# Side-chain requirements for a nanobody against Gep4

The target was Gep4, a fungal mitochondrial phosphatidylglycerophosphatase involved in cardiolipin synthesis. The site spanned helices and loops, where charged side chains lay beside a largely nonpolar stretch.

Target sequence: MNISGTLNTLRLLYNPSLCKPSLVVPTFNDLPIPIHDSIKAVVLDKDNCIAFPHDDKIWPDYLQHWETLRSKYSNKALLIVSNTAGSNSDKDYSQAKLLEDKTGIPVLRHSTKKPGCHNEILDYFYRNKTITNPKEVAVVGDRLFTDILMANLMGSYGVWIRDGVKVSANPLSKFEKKLYNFLGF

Starting nanobody: DVQLVESGGGLVQPGGSLRLSCAASGFIFSDSGMGWFRQAPGKEREFIGAISGSGGRTYYAVSEKGRFTISRDNSKNTLYLQMNSLRPEDTAVYYCAASQFSIVWTEESDYDYWGQGTLVTVSS

In silico complex, binder last:
Amino acid sequence: MNISGTLNTLRLLYNPSLCKPSLVVPTFNDLPIPIHDSIKAVVLDKDNCIAFPHDDKIWPDYLQHWETLRSKYSNKALLIVSNTAGSNSDKDYSQAKLLEDKTGIPVLRHSTKKPGCHNEILDYFYRNKTITNPKEVAVVGDRLFTDILMANLMGSYGVWIRDGVKVSANPLSKFEKKLYNFLGF
Amino acid sequence: DVQLVESGGGLVQPGGSLRLSCAASGFIFSDSGMGWFRQAPGKEREFIGAISGSGGRTYYAVSEKGRFTISRDNSKNTLYLQMNSLRPEDTAVYYCAASQFSIVWTEESDYDYWGQGTLVTVSS
Repeated sequence: MNISGTLNTLRLLYNPSLCKPSLVVPTFNDLPIPIHDSIKAVVLDKDNCIAFPHDDKIWPDYLQHWETLRSKYSNKALLIVSNTAGSNSDKDYSQAKLLEDKTGIPVLRHSTKKPGCHNEILDYFYRNKTITNPKEVAVVGDRLFTDILMANLMGSYGVWIRDGVKVSANPLSKFEKKLYNFLGF
Repeated sequence: DVQLVESGGGLVQPGGSLRLSCAASGFIFSDSGMGWFRQAPGKEREFIGAISGSGGRTYYAVSEKGRFTISRDNSKNTLYLQMNSLRPEDTAVYYCAASQFSIVWTEESDYDYWGQGTLVTVSS
């Protein structure tokens, strides 16, 4: 169970705008590059964002857009954040290292799962002097209750990948879409 | 304790070749992207090139393209720099550097660990 995700999801009872994205696009290929004039750093989710679920390579149809993204943002400015690769559950960070080999950009090593790892993300970019404030970070992911919630907790720019590589049969993902429509975002 | 120890420096004539080695200990070598840098007297340290943890990706500074080759042997925990067609301008202290990430890095600030350097002198 993602305890960080569960505890932070309870915050939605008090402030449902925490799941409101700054931008919604159907797929990674629809992501504008540059994302926004103020963005200097990009956090990327893996599953159903840049890769087919549970895969470690960039989805082939996304390769050209991926290289465009990498040409606009340096390796210092691009960071994969995954609740599997680089997390406490990733023994010896073997998944993170494989993902780095396949994608060519760094994967965050972190102790708290999304959405609760937002301080670790900001510390990474501050230490590398990539950003001066959280508004310069874009978080791109397919899940409202992890990726977009995290972006809003950080004070950052949340980009929701609504459809991804494969329309999700996951009940939580379906609930997120229904909640988004209900709230009238 | 992380250690990086460069070797193979020395005096070489213009047009000659040298192979530098960097022996690594205190960390899992194959997990680390590695870089080579150099610093000529009175100048800033400059990037030469980098190689990913697996060795599958390399990148070279434009000025060094074609003359220098970076390789690694993960079974020996050793990074290499093959330098060919050496010029007096290549005279410098050469440093290896290691990152906590397995990707290619091109900036000095991206590297967490540094060797003490090995002197290469290119002179007749």

Residues are numbered sequentially along each chain, not by an antibody scheme. Every structure was predicted, and every binding outcome was computed from those models rather than measured.

Initially, the binder's CDR3 covered the target's loop around P106 and reached N75, K76 and E100, while CDR1 and CDR2 met the target's helical residues K97 and D101. Each variant was made from, and compared with, the best design so far.

## 1. Positions 102 and 105

The first variant swapped S to K at position 102 and W to T at position 105, both in CDR3. The serine had hydrogen-bonded to target E100, and the tryptophan had rested against target N75, K76 and P106. The pair was predicted to weaken binding greatly and was discarded. No reliable arrangement of the complex emerged, so lost hydrogen bonding and lost aromatic surface remained only possible causes.

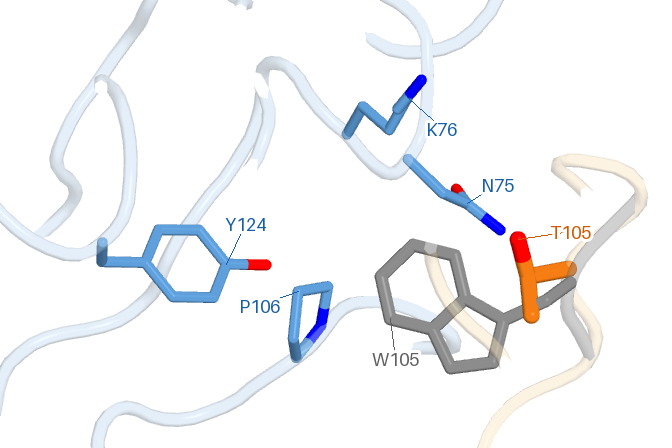
W to T at position 105, overlaid on the earlier pose near target N75, K76 and P106, with the old side chain gray, the new orange and the target's residues blue. Each close-up shows one of several predicted models, with close polar atoms joined by dashes; only those that persist from model to model count as bonds in the text.

## 2. Positions 31, 57, 101 and 105

Four swaps came together: D to G at position 31, R to S at position 57, F to Y at position 101 and W to Q at position 105. On the target, the aspartate had paired with K97, the arginine had bonded to the D101 backbone, and both aromatic residues had touched P106. This variant was predicted to bind worse and was dropped. Its placement was uncertain, and no single swap could be blamed.

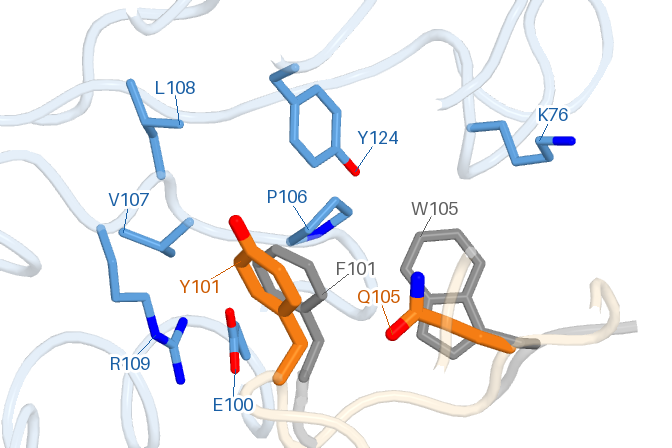
F to Y at position 101 and W to Q at position 105, near target K76, P106 and Y124.

## 3. Position 101

A lone swap, F to Y at position 101, altered a CDR3 ring lying against target E100, P106, R109 and Y124. It was predicted to diminish binding, and the starting design stayed. The added hydroxyl may have been awkward in this background, though no dependable model showed how.

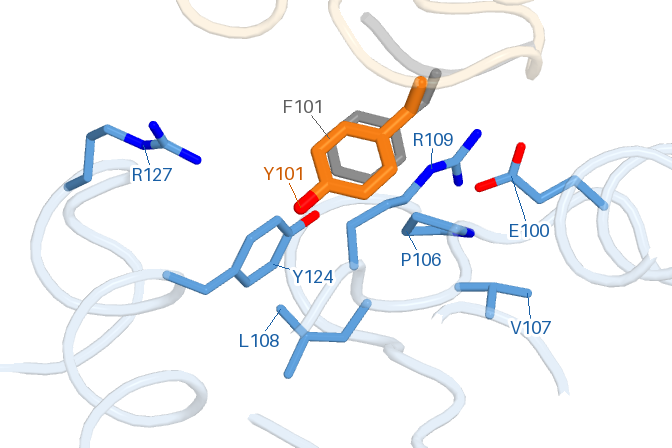
F to Y at position 101, among target E100, P106, R109 and Y124.

## 4. Positions 56, 99, 101 and 103

This variant combined G to I at position 56, S to D at position 99, F to Y at position 101 and I to V at position 103. The glycine and serine had lacked stable contacts. The phenylalanine had occupied the patch just described, and the isoleucine had touched target N75, E100, G104, I105 and P106.

Together, the swaps were predicted to strengthen binding, and all were carried forward. Binder I56 now reached target D101, the tyrosine retained target P106, R109 and Y124, and the valine retained target E100, I105 and P106. The aspartate found no lasting partner, and hydrogen bonds to target N75 and K76 disappeared elsewhere. Since tyrosine alone had been unfavorable, its companions presumably offset or accommodated it.

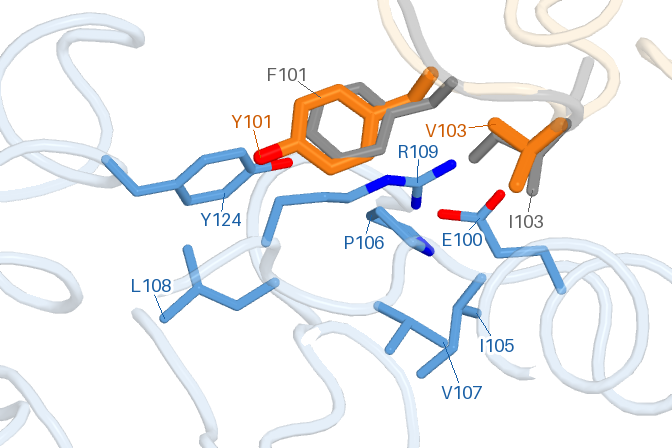
F to Y at position 101 and I to V at position 103, around target E100, I105, P106 and Y124.

## 5. Positions 30, 54, 57 and 101

The swaps were S to D at position 30, S to H at position 54, R to E at position 57 and Y to K at position 101. In that order, the old residues had grazed target K97, hydrogen-bonded to D101, bonded to the backbone of D101 and K102, and covered P106, R109 and Y124. The combination was predicted to be severely damaging and was rejected. Without a trustworthy complex, plausible causes included losing the ring and placing lysine near target R109.

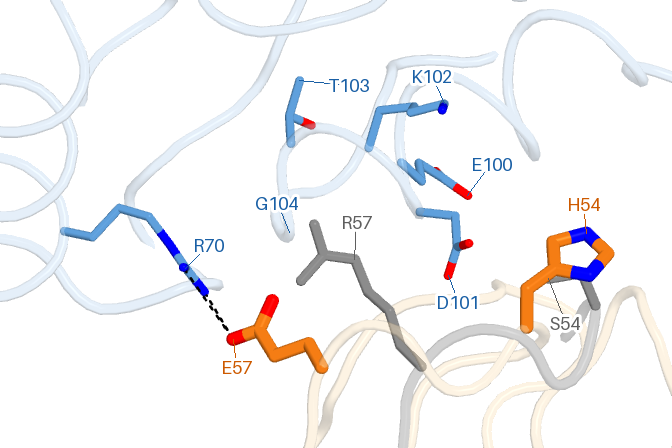
R to E at position 57 and S to H at position 54, near target D101 and K102.

## 6. Position 31

In CDR1, D to S at position 31 replaced the salt-bridge partner of target K97. The swap was predicted to be tolerated, with essentially no change, and was not adopted. Serine only brushed target D92, K97 and R109, suggesting that the salt bridge brought little net benefit.

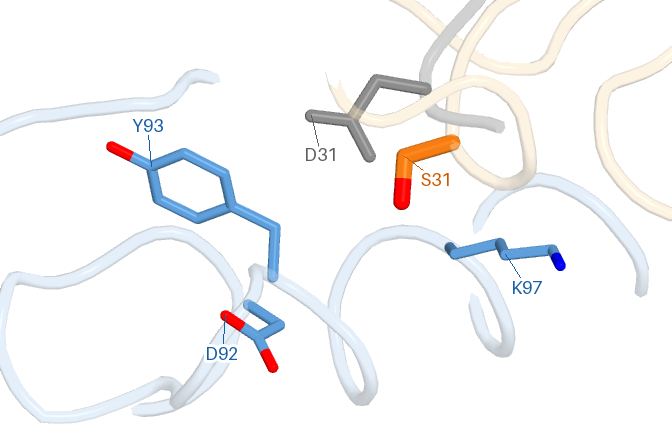
D to S at position 31, beside target D92, Y93 and K97.

## 7. Positions 56 and 103

Here I to S at position 56 accompanied V to I at position 103. The outgoing isoleucine had leaned on target D101, and the valine on target E100, I105 and P106. Binding was predicted to weaken, so neither swap was kept. The geometry was unresolved, but the result hinted that at least one of these positions had contributed to variant 4.

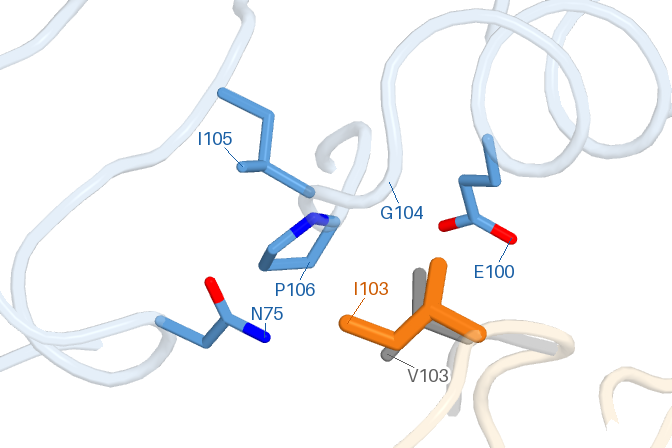
V to I at position 103, near target E100, I105 and P106.

## 8. Positions 54 and 57

CDR2 received S to T at position 54 and R to K at position 57. The serine had hydrogen-bonded to target D101, while the arginine had touched target G104 and bonded to the backbone of D101 and K102. This pair was predicted to boost binding and entered the best design so far.

Threonine preserved the hydrogen bond and added contact with target K97, plausibly through its extra methyl group, while lysine lay against target D101. Elsewhere, binder D99 formed a salt bridge and binder D110 a backbone hydrogen bond, both with target K76. Binder S102 gained contact with target K97 but lost a hydrogen bond to E100. Neither swap could be credited separately.

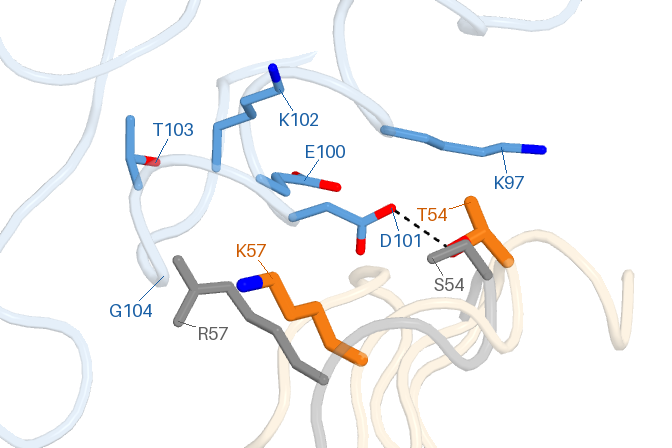
R to K at position 57 and S to T at position 54, near target K97, D101 and K102.

## 9. Position 31

The swap of D to N at position 31 neutralized the side chain paired with target K97. It was predicted to be advantageous and was retained. A hydrogen bond to that lysine replaced the salt bridge. An amide may have cost less to strip of water than aspartate, while holding a contact that the shorter serine could scarcely make.

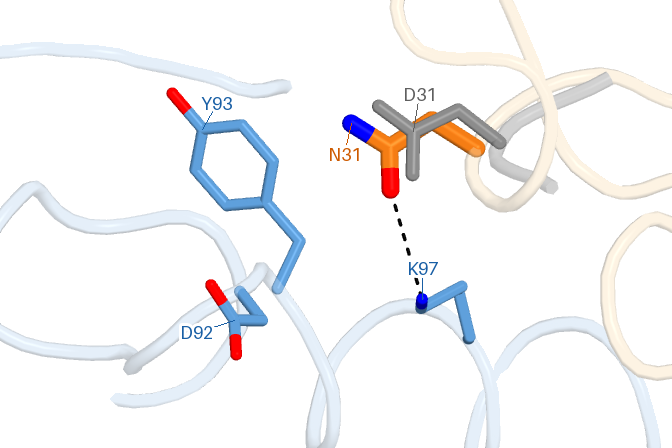
D to N at position 31, beside target D92, Y93 and K97.

## 10. Positions 56 and 103

This variant paired I to R at position 56 with V to P at position 103. By now the isoleucine only skimmed target D101, whereas the valine still sat against target E100, I105 and P106. The variant was predicted to bind worse and was set aside. Arginine made only glancing contact with target L98 and D101, proline exchanged target P106 for G104, and binder S102 lost target K97. Proline's constrained backbone may have shifted CDR3, although its effect was not isolated.

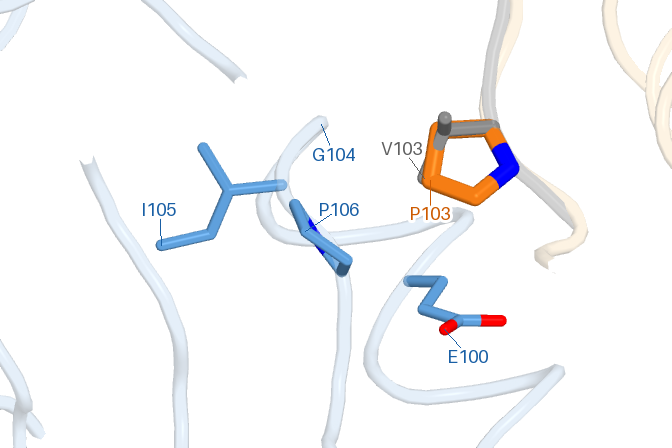
V to P at position 103, near target E100, G104, I105 and P106.

## 11. Positions 30, 54 and 56

The swaps were S to Y at position 30, T to W at position 54 and I to G at position 56. The threonine had touched target K97 and hydrogen-bonded to D101, while the other residues had made marginal contacts. Predicted binding diminished sharply, and the variant was abandoned. No convincing complex was obtained, but tryptophan could have crowded the helix while removing a useful hydroxyl.

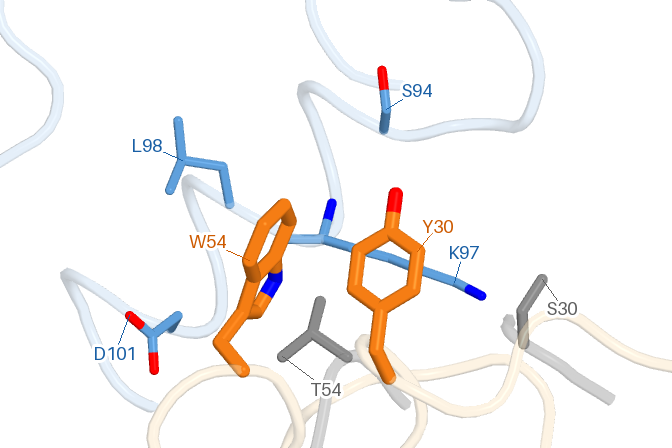
T to W at position 54 and S to Y at position 30, near target K97, L98 and D101.

## 12. Positions 28, 100 and 104

Next came I to T at position 28 in CDR1, with Q to D at position 100 and V to A at position 104 in CDR3. None of the old residues had consistently touched the target. The set was predicted to strengthen binding and was carried forward. The replacements also lacked stable contacts, although binder V103 gained target G104 and binder D110 hydrogen-bonded to target N75. Direct contacts did not explain the gain, which may have reflected altered loop shape.

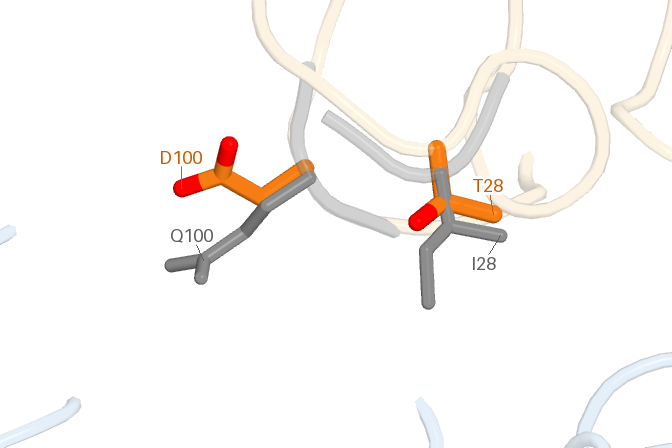
Q to D at position 100 and I to T at position 28, with no target residue near enough to draw.

## 13. Positions 101, 102 and 110

CDR3 received Y to F at position 101, S to E at position 102 and D to F at position 110. On the target, the tyrosine had contacted P106, V107, R109 and Y124, the serine K97 and E100, and the aspartate N75 and K76. The swaps were predicted to be highly damaging and were not kept. The binder could not be placed reliably. Because phenylalanine had fitted position 101 initially, likelier causes were repulsion from target E100 or lost polar contact at position 110.

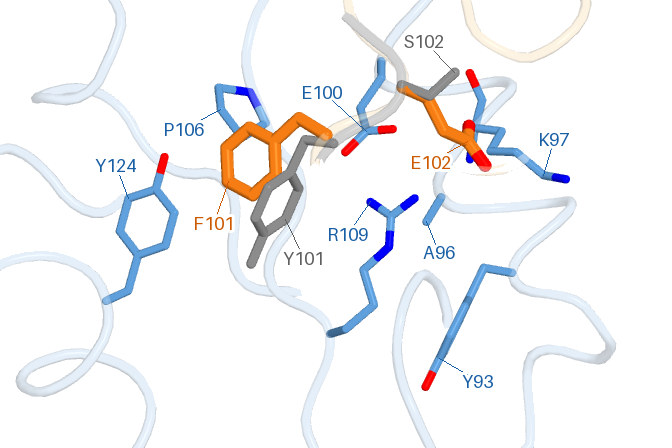
Y to F at position 101 and S to E at position 102, overlaid on the earlier pose near target K97, E100 and R109.

## 14. Position 102

A single swap, S to K at position 102, replaced a residue that touched target K97 and bonded through its backbone to target E100. The variant was predicted to bind far worse, so serine stayed. No reliable geometry resulted. Since variants carrying either charge here fared poorly, limited room seemed a likelier explanation than charge alone.

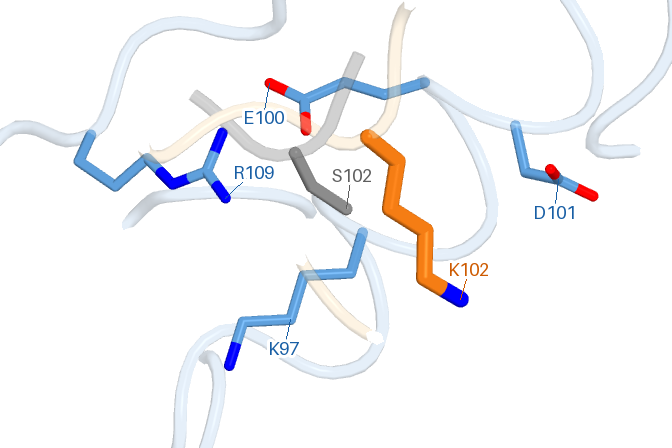
S to K at position 102, among target K97, E100, D101 and R109.

## 15. Position 54

With T to V at position 54, a methyl replaced the hydroxyl of a residue that touched target K97 and hydrogen-bonded to target D101. This was predicted to weaken binding greatly and was rejected. Valine kept the lysine contact but lost the aspartate, while binder Y101 gained target E100. As valine and threonine are similar in shape, the missing hydrogen bond was the probable cause.

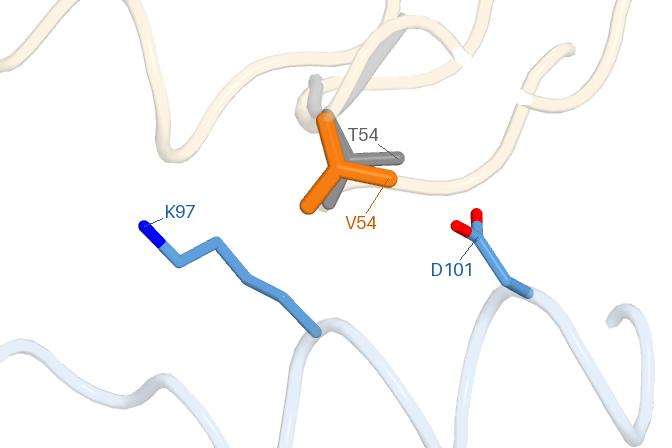
T to V at position 54, beside target K97 and D101.

## 16. Positions 30, 99, 101 and 103

This variant joined S to E at position 30, D to S at position 99, Y to Q at position 101 and V to L at position 103. The serine had grazed target K97, the aspartate had paired with target K76, and the tyrosine and valine had both met target P106. The combination was predicted to diminish binding steeply and was discarded. With no credible complex to inspect, the lost ring, lost charge and larger leucine all remained possible causes.

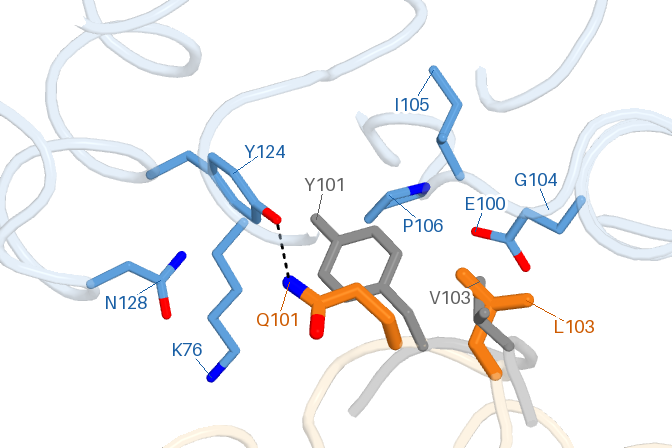
Y to Q at position 101 and V to L at position 103, near target E100, P106 and Y124.

## The resulting design and the target's preferences

Variant 12 was the best overall and was predicted to bind far better than the starting nanobody. It accumulated the swaps of variants 4, 8, 9 and 12.

Final sequence: DVQLVESGGGLVQPGGSLRLSCAASGFTFSNSGMGWFRQAPGKEREFIGAISGTGIKTYYAVSEKGRFTISRDNSKNTLYLQMNSLRPEDTAVYYCAADDYSVAWTEESDYDYWGQGTLVTVSS

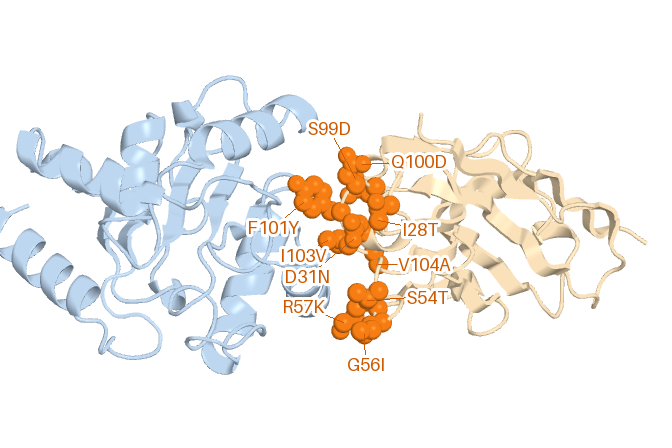
The final complex, with the target pale blue, the binder pale orange and side chains differing from the start as orange spheres.

In this confidently modelled interface, the predictions favored modest, neutral polar side chains facing the target's helix. Binder N31 hydrogen-bonded to target K97, and binder S52 and T54 to target D101, while the small S102 fitted beside target K97 and E100. Single swaps most clearly supported an amide at position 31, a hydroxyl at 54 and serine over lysine at 102.

Around target P106, the favored design placed aromatic residues at binder positions 101 and 105 and a compact valine at 103. Binder D99 and D112 formed salt bridges with target K76, and binder D110 hydrogen-bonded to target N75 and K76. These preferences were less certain, resting mainly on contacts and combined swaps.

The predictions argued against removing the hydroxyl at position 54 or placing a long, charged residue at 102 and, more tentatively, against nonaromatic residues at 101 or 105 and proline at 103.